Reading an antibody interface on fungal ribosomal protein uS19m

The surface this antibody Fv covers on uS19m, a fungal protein of the small mitochondrial ribosomal subunit, runs from strands across neighbouring helices and loops. It mixes nonpolar side chains with charged ones and exposed backbone.

Target sequence: MTRSVWKGPFFVNFPNLKQAIERGIPIKTKVRACTILPSHVGAKFLIHNGKNYLPLAVTAEMVGHKLGEFAPTRVRFSYRQTKNK

Starting design: VH: EVQLVQSGAEVKKPGSSVKVSCKASGGSSSYYYISWVRQAPGQGLEWMGGILSVIDKANYAQKFQGRVTITADESTSTAYMELSSLRSEDTAVYYCARIDILTDILQDSWGQGTLVTVSS VL: NFMLTQPHSVSESPGKTVTISCTRSSGKIDRGFVYWYQQRPGSAPTTVIYRGDKLASGVPDRFSGSIDSSSNSASLTISGLKTEDEADYYCQSYDLSVPRRVFGGGTKLTVL

Structure prediction before any mutation:
């Protein structure tokens, strides 16, 4: 028995996305599987990684990737601002 | 305030390779996108490729596909661009440009440029 | 694939206003993906406008950006021209199908 082996891009409607981008208001979300669309470029997200919300400013180069790719469950060697003082 | 300091000028022979470095200093470490852009003498800006540091994924302009490699070393806050099979047309100033992807400001910071001269 | 076409040069007197155009050859120009850079002689480029009409940090408000959908173009406008504005100006947008950055050919601004 075989279930569907392919699922299309997953999209989420973020209310007031255009205004949030214009005003620089971060969008808090747990929906890591959301595909990044051209309309998301310029948005600030706070993306849940299972423990914390990690910030992301969406660039054009990210279109087609998933939000969760930029909020890993294990923090790499990249430092947040406070660690580079 | 992130400052980008690039490696010094290089003179290369045709057929060789060059590796230009771009070190971030003086600022907070963060996730970033780095673009490499070159400018031949008297000419305009030409995008070569870039890298998204957090996913370690580079993409390249078709013109340079197969000759350019872009990498990032997060432990030293340094990105690299290596261009192989150099020819005289590759004589240019090579710039790195960085966008910090943890802020809402999507404007580039630019390095000072690296002159690469390819001559026989 | 598309091109961004800019005039090769423009000139204007101090105190006047100049507009530099940037026309996209195919596909619709989108304000959210247009950038403008200033490059003074011997220097690296610096950002003056991002996302079509937003002023970069530290740039005087006499610089502005706009989009004209009917001509499929972006414009950089500099009012109250100063001799220090003499530079090359580049527009840039994105080809989202790749994705990749696309630069215009650049415009040399001379302030007479």

All structures and binding effects here come from computation, and none has been measured. Antibody residues are marked HC (heavy chain) or LC (light chain), and unmarked residues belong to the target. Numbering runs sequentially along each chain, not by an antibody scheme.

At the start, CDR-H3 lies along the target strand at Pro55, Leu56 and Ala57, while CDR-H2 covers the helical residues Met62 and Phe70. The LC covers Pro38, Val41 and Ala60, and both chains meet around Glu61. Each design is made from, and compared with, the best so far, called the parent.

What does HC Leu52Tyr + HC Ile101Asn do? It underperforms the parent badly in silico. The CDR-H2 leucine rests on Glu61, Met62 and Phe70, and the CDR-H3 isoleucine on Leu56 and Met62. The variant cannot be placed reliably, so its contacts are unknown. Both changes bring polar groups to a largely nonpolar patch, a plausible cost, but their shares cannot be separated.

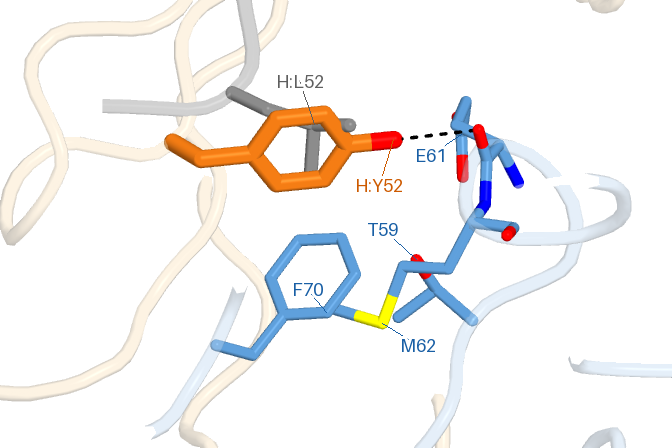
HC Leu52Tyr beside Glu61, Met62 and Phe70, with the old side chain gray, the new one orange and target residues blue. Each close-up shows one of several predicted models, with close polar atoms joined by dashes; the text follows the consensus of the predictions, so the two can differ.

How does HC Tyr31Arg + HC Ile101Leu compare? It is a better predicted binder and becomes the parent. In CDR-H1, the tyrosine only grazes Phe70 and Pro72, whereas arginine hydrogen-bonds to the backbone of Pro55 and Phe70. HC Leu101 gives up Leu56 but keeps Met62 and the backbone-to-backbone hydrogen bond with Ala57. Arginine's reach and hydrogen-bond donors may explain the gain, although the changes come together and the binding pose also shifts.

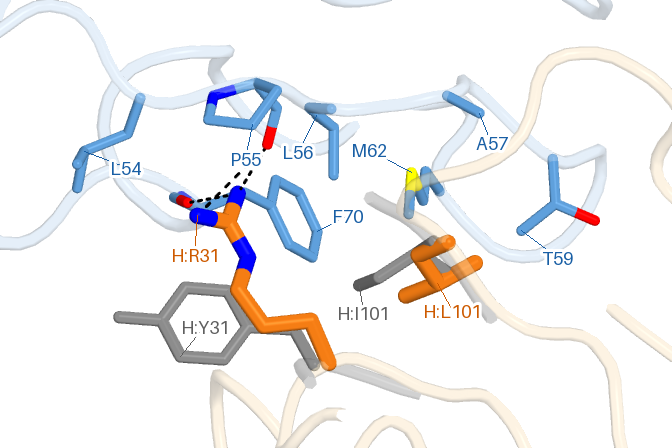
HC Tyr31Arg + HC Ile101Leu with Pro55, Leu56, Ala57, Met62 and Phe70.

What follows from HC Val54Thr + LC Leu96Met? The pair is predicted to be harmful. Threonine in CDR-H2 still meets Phe70, but offers that ring a more polar neighbour than valine. In CDR-L3, methionine keeps Ala60 and trades Pro38 for Val63. Either the added hydroxyl or the more flexible side chain could be responsible.

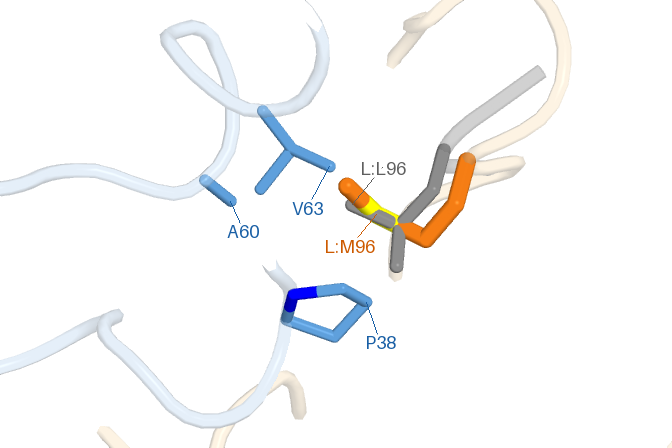
LC Leu96Met near Pro38, Ala60 and Val63.

Where does HC Tyr33Arg + LC Phe33Gln rank? It is inferior by the score. The CDR-H1 arginine lies against Glu61, as tyrosine does, and adds a salt bridge, but LC Tyr94 and LC Arg101 lose their contacts with that glutamate. In CDR-L1, a ring covering Val41 and Ala60 gives way to an amide that scarcely reaches Val41. The new charge pair apparently fails to repay these losses.

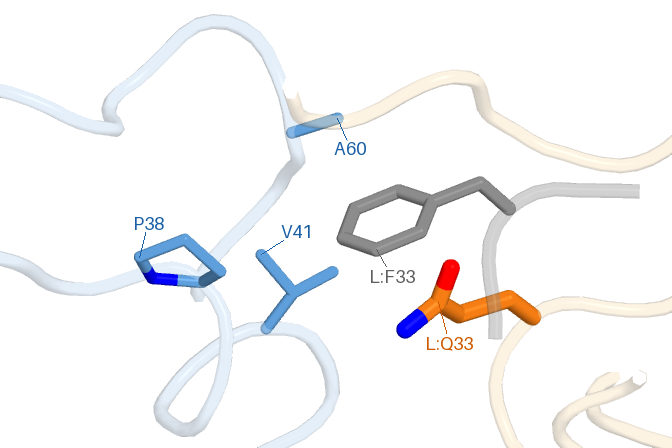
LC Phe33Gln near Pro38, Val41 and Ala60.

What happens with HC Leu101Asn + LC Arg101Glu? This is a far poorer predicted binder, with no dependable bound arrangement. In the parent, the leucine touches Met62 and bonds to Ala57 through its backbone, while the CDR-L3 arginine pairs with Glu61. Asparagine probably suits the methionine poorly, and glutamate could repel Glu61, but there are no new contacts to confirm either idea.

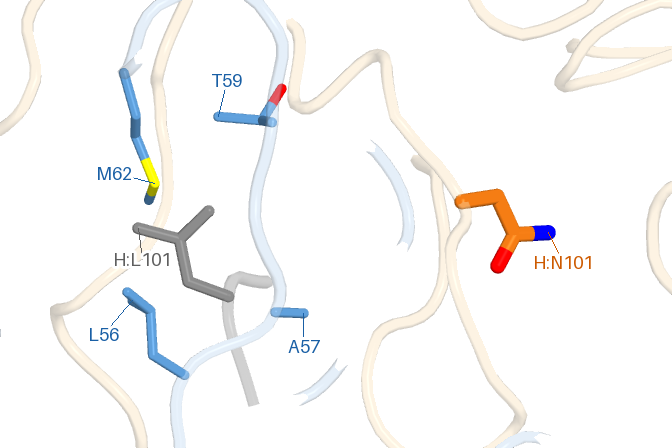
HC Leu101Asn laid onto the parent's pose, with Leu56, Ala57, Thr59 and Met62.

How does HC Tyr33Lys + LC Gly32Arg fare? In silico, it underperforms by a wide margin. Lysine adds a salt bridge to Glu61. The CDR-L1 arginine, replacing a glycine that just brushes Val41, reaches Ile21 and hydrogen-bonds to the backbone of Ser39 and Val41, while LC Phe33 loses Ala60. These contacts hardly explain so large a drop; the cost of stripping water from the new charges may contribute.

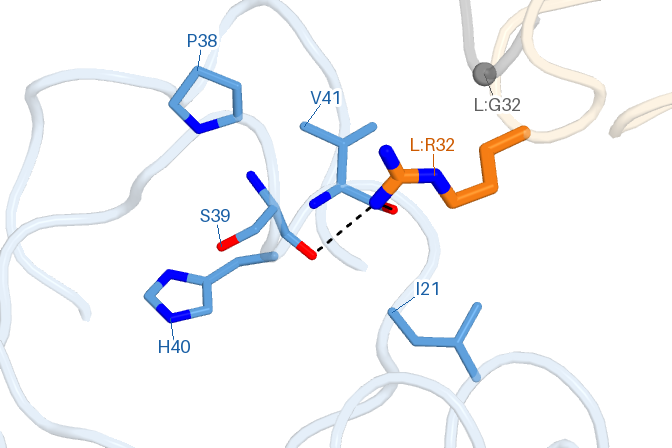
LC Gly32Arg with Ile21, Ser39 and Val41.

What is the effect of HC Leu52Ile + LC Arg101Ile? It is predicted to be very harmful, and the complex becomes too uncertain to read. Isoleucine branches closer to the backbone than leucine and may fit poorly among Glu61, Met62 and Phe70. The LC change puts a branched, nonpolar group where arginine pairs with Glu61. Neither can be blamed alone.

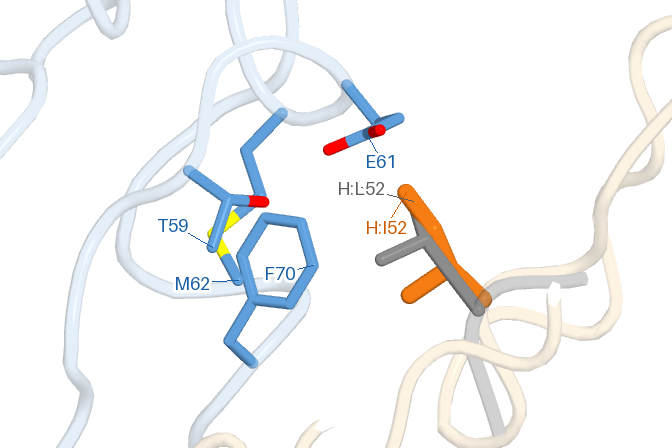
HC Leu52Ile among Thr59, Glu61, Met62 and Phe70.

What does HC Leu102Thr do on its own? It outperforms the parent in silico and is carried forward. This CDR-H3 leucine leans on Pro55, which the smaller threonine hardly reaches. Elsewhere, LC Lys54 gains a salt bridge to Glu22, and LC Leu96 moves from Ala60 to Val63. The local contact does not explain the gain; perhaps a small polar residue lets the Fv settle differently.

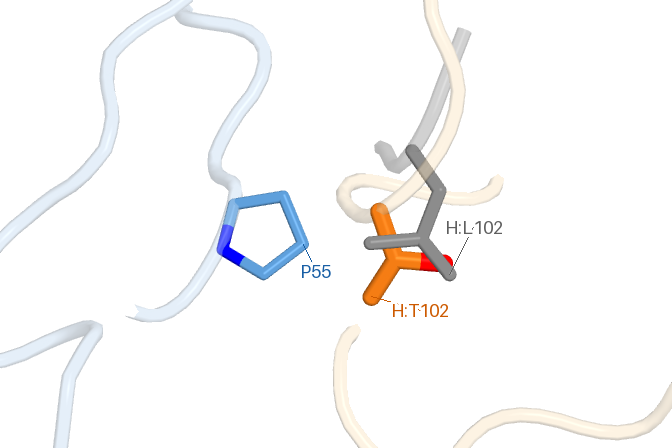
HC Leu102Thr beside Pro55.

How about HC Ile99Gln + HC Leu106Phe, both in CDR-H3? The design is about level by the score, so the parent stays. HC position 99 only skims Thr59 with either side chain. Phenylalanine keeps leucine's contacts with Gly42 and Ala57 and extends to Lys44, yet the wider coverage brings the pair no evident advantage.

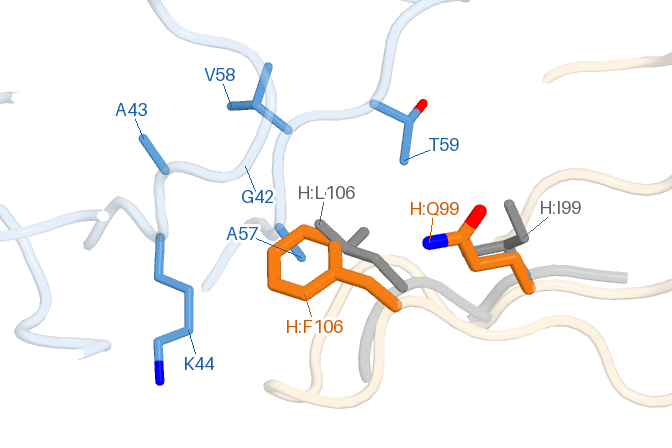
HC Ile99Gln + HC Leu106Phe with Gly42, Lys44, Ala57 and Thr59.

What comes of HC Tyr33Lys + HC Ile99Leu? The result is a poorer predicted binder. Lysine again lies against Glu61 and forms a salt bridge, while leucine, like isoleucine, is barely within reach of Thr59. Every design with a positive residue at HC position 33 has fallen behind, suggesting that the bridge does not cover the cost of confining a charge there.

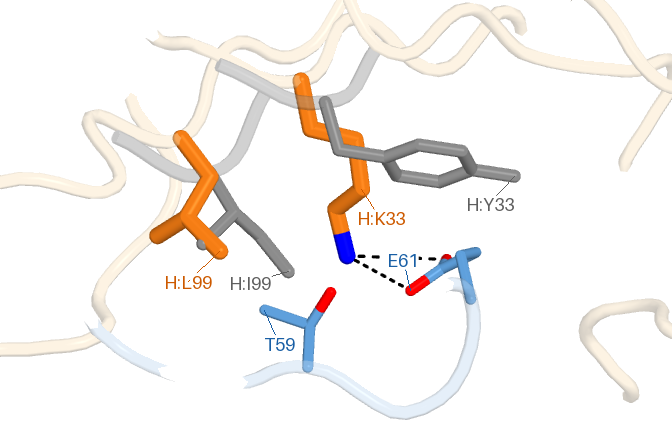
HC Tyr33Lys + HC Ile99Leu beside Thr59 and Glu61.

And what of HC Tyr33Leu + HC Ile99Leu? This pair is predicted to be harmless, with no clear gain, and is not kept. HC Leu33 takes over tyrosine's contact with Glu61, and HC Leu99 stays marginal at Thr59. The previous design differs only at HC position 33, so its deficit traces to lysine. Uncharged packing seems sufficient here, even without a ring.

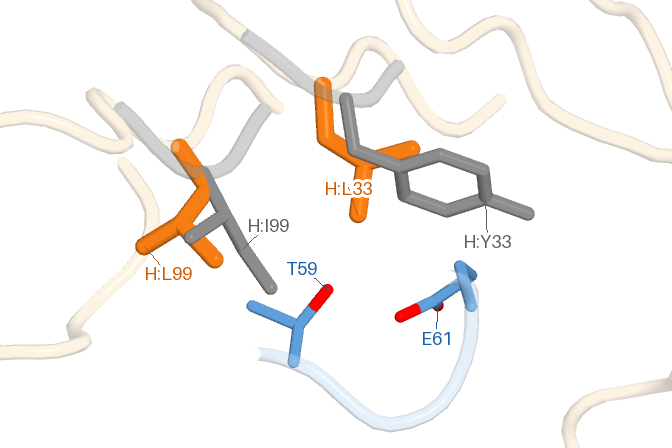
HC Tyr33Leu + HC Ile99Leu beside Thr59 and Glu61.

How does LC Phe33Tyr perform? It roughly matches the parent in silico, and phenylalanine stays. Tyrosine's ring still covers Val41 and Ala60, while packing against Pro38 is exchanged for a hydrogen bond to its backbone. That bond may do little more than replace those the hydroxyl would make with water.

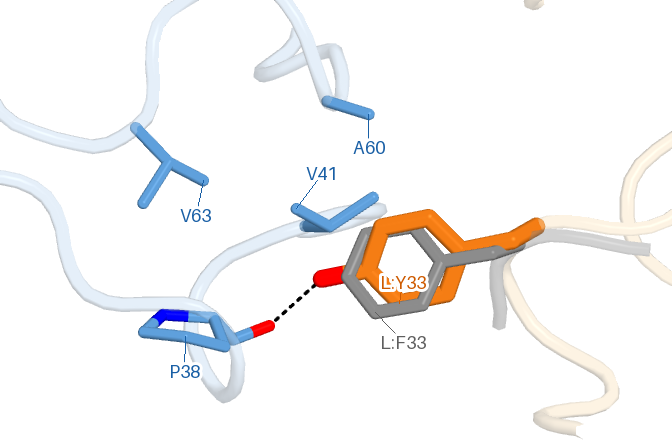
LC Phe33Tyr with Pro38, Val41, Ala60 and Val63.

What about LC Phe33Met at the same position? By the score, it is inferior. Phenylalanine spans Pro38, Val41 and Ala60, but methionine holds only Val41, and the bridge from LC Lys54 to Glu22 also goes. Set beside the tyrosine result, this single change suggests that the patch needs a broad, flat ring more than hydrophobicity alone.

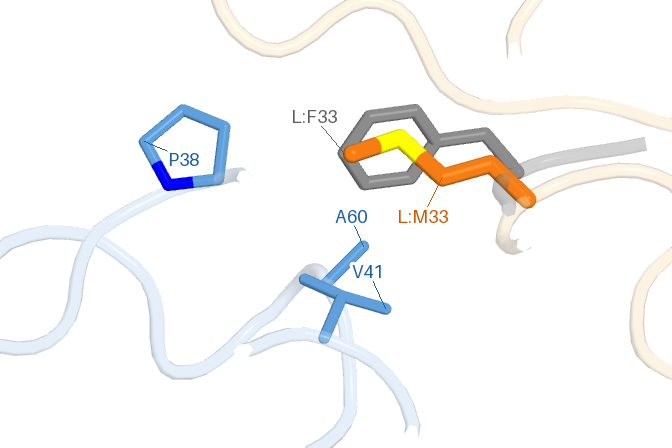
LC Phe33Met with Pro38, Val41 and Ala60.

Where does HC Asp104Val + LC Arg31Lys stand? It underperforms in silico. The CDR-H3 aspartate forms a salt bridge with Lys44; valine still touches that lysine and makes a backbone hydrogen bond, but cannot pair with its charge. The CDR-L1 change preserves a salt bridge to Glu22. Losing the aspartate is therefore the likelier cause, though it is not tested alone.

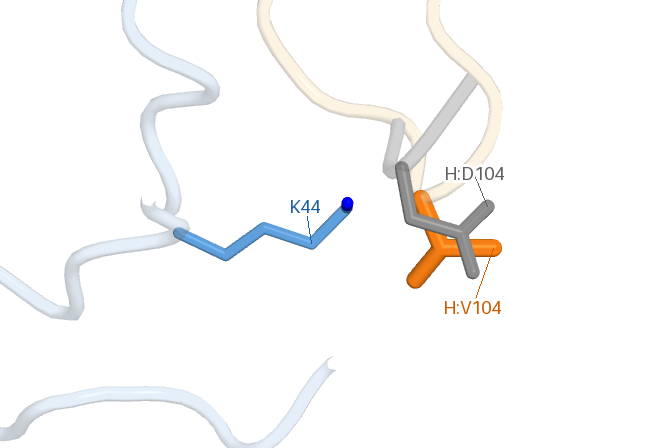
HC Asp104Val beside Lys44.

What results from HC Arg31Phe + LC Tyr94Arg? The design is a much poorer predicted binder. Phenylalanine meets Met62 but cannot make arginine's hydrogen bonds to Pro55 and Phe70. In CDR-L3, tyrosine's packing against Ala60 and Glu61 gives way to arginine bonding with the backbone of Ala60 and Val63. The Fv shifts, HC Leu101 loses its bond to Ala57, and HC Asp104 no longer rests on Lys44. This loosening along the strands plausibly outweighs the new contacts.

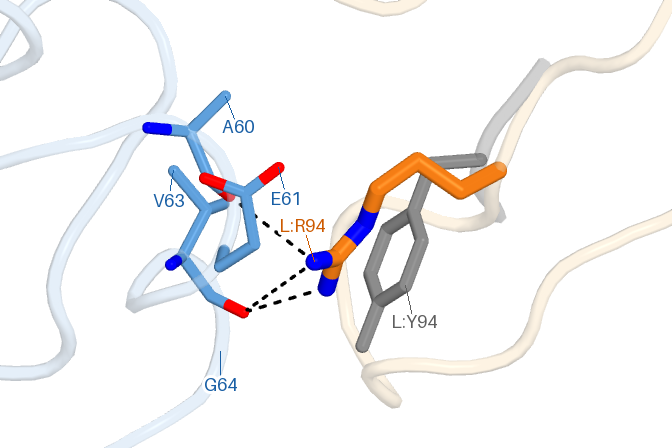
LC Tyr94Arg with Ala60, Glu61 and Val63, the parent laid onto the new pose.

How does HC Leu52Phe + LC Pro99Lys turn out? It is predicted to be helpful and becomes the parent. Phenylalanine meets the same Glu61, Met62 and Phe70 as leucine, while LC position 99 in CDR-L3 has no consistent target contact before or after. HC Arg31 gains Leu54, and LC Lys54 loses Glu22. A larger nonpolar ring may fill the patch more fully, though an indirect effect of replacing the proline cannot be excluded.

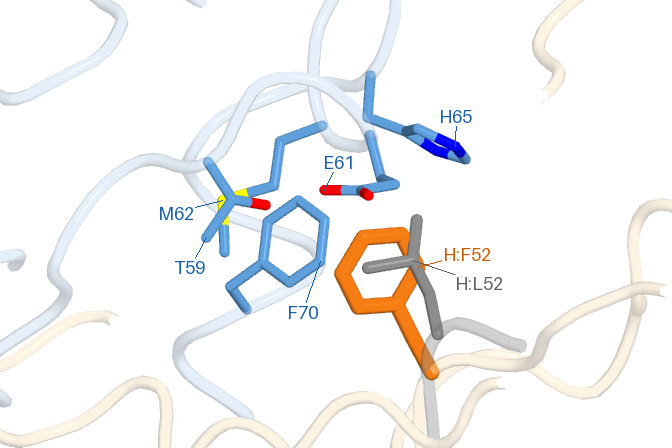
HC Leu52Phe among Glu61, Met62, His65 and Phe70.

What does LC Arg101Ser do alone? It is about equal by the score, and the parent keeps its arginine. Serine gives up the salt bridge and has only slight contact with Glu61. The bridge thus looks dispensable here, so the earlier large drops with glutamate or isoleucine more likely reflect those particular side chains or the accompanying HC changes.

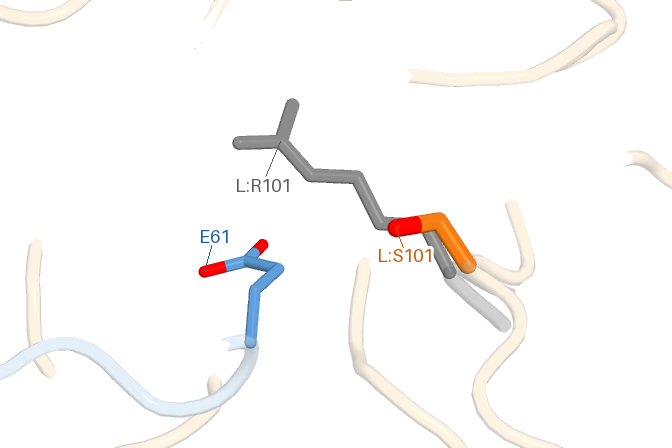
LC Arg101Ser beside Glu61.

The best design overall carries HC Tyr31Arg + HC Leu52Phe + HC Ile101Leu + HC Leu102Thr + LC Pro99Lys. It is a far better predicted binder than the start, and its interface is modelled with confidence, although framework residue HC Lys23 sits near the like-charged Arg80.

Final design: VH: EVQLVQSGAEVKKPGSSVKVSCKASGGSSSRYYISWVRQAPGQGLEWMGGIFSVIDKANYAQKFQGRVTITADESTSTAYMELSSLRSEDTAVYYCARIDLTTDILQDSWGQGTLVTVSS VL: NFMLTQPHSVSESPGKTVTISCTRSSGKIDRGFVYWYQQRPGSAPTTVIYRGDKLASGVPDRFSGSIDSSSNSASLTISGLKTEDEADYYCQSYDLSVKRRVFGGGTKLTVL

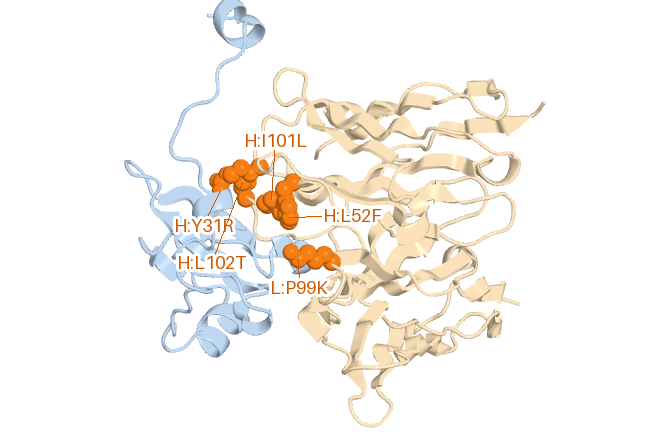
The whole final complex, with the target pale blue, the binder pale orange and side chains that differ from the start as orange spheres.

For this target, the predictions favor nonpolar cover over Met62 and Phe70, supplied by HC Phe52, HC Val54, HC Ile55 and HC Leu101. They favor polar anchors around that cover: HC Arg31 bonding to the backbone of Pro55 and Phe70, the HC Leu101 backbone paired with Ala57, and HC Asp104 opposite Lys44. LC position 33 does best with an aromatic ring over Pro38, Val41 and Ala60, alongside LC Tyr94 and LC Leu96, and HC position 102 does better with threonine than with leucine.

Around Glu61, the predictions favor uncharged packing from HC position 33, by tyrosine or leucine, over an added salt bridge. The clearest things to avoid are a positive charge there and loss of the ring at LC position 33. With less certainty, because the changes come in pairs, the predictions also argue against polar side chains on the Met62 and Phe70 patch, an acid facing Glu61, and changes that pull CDR-H3 away from the target's strands.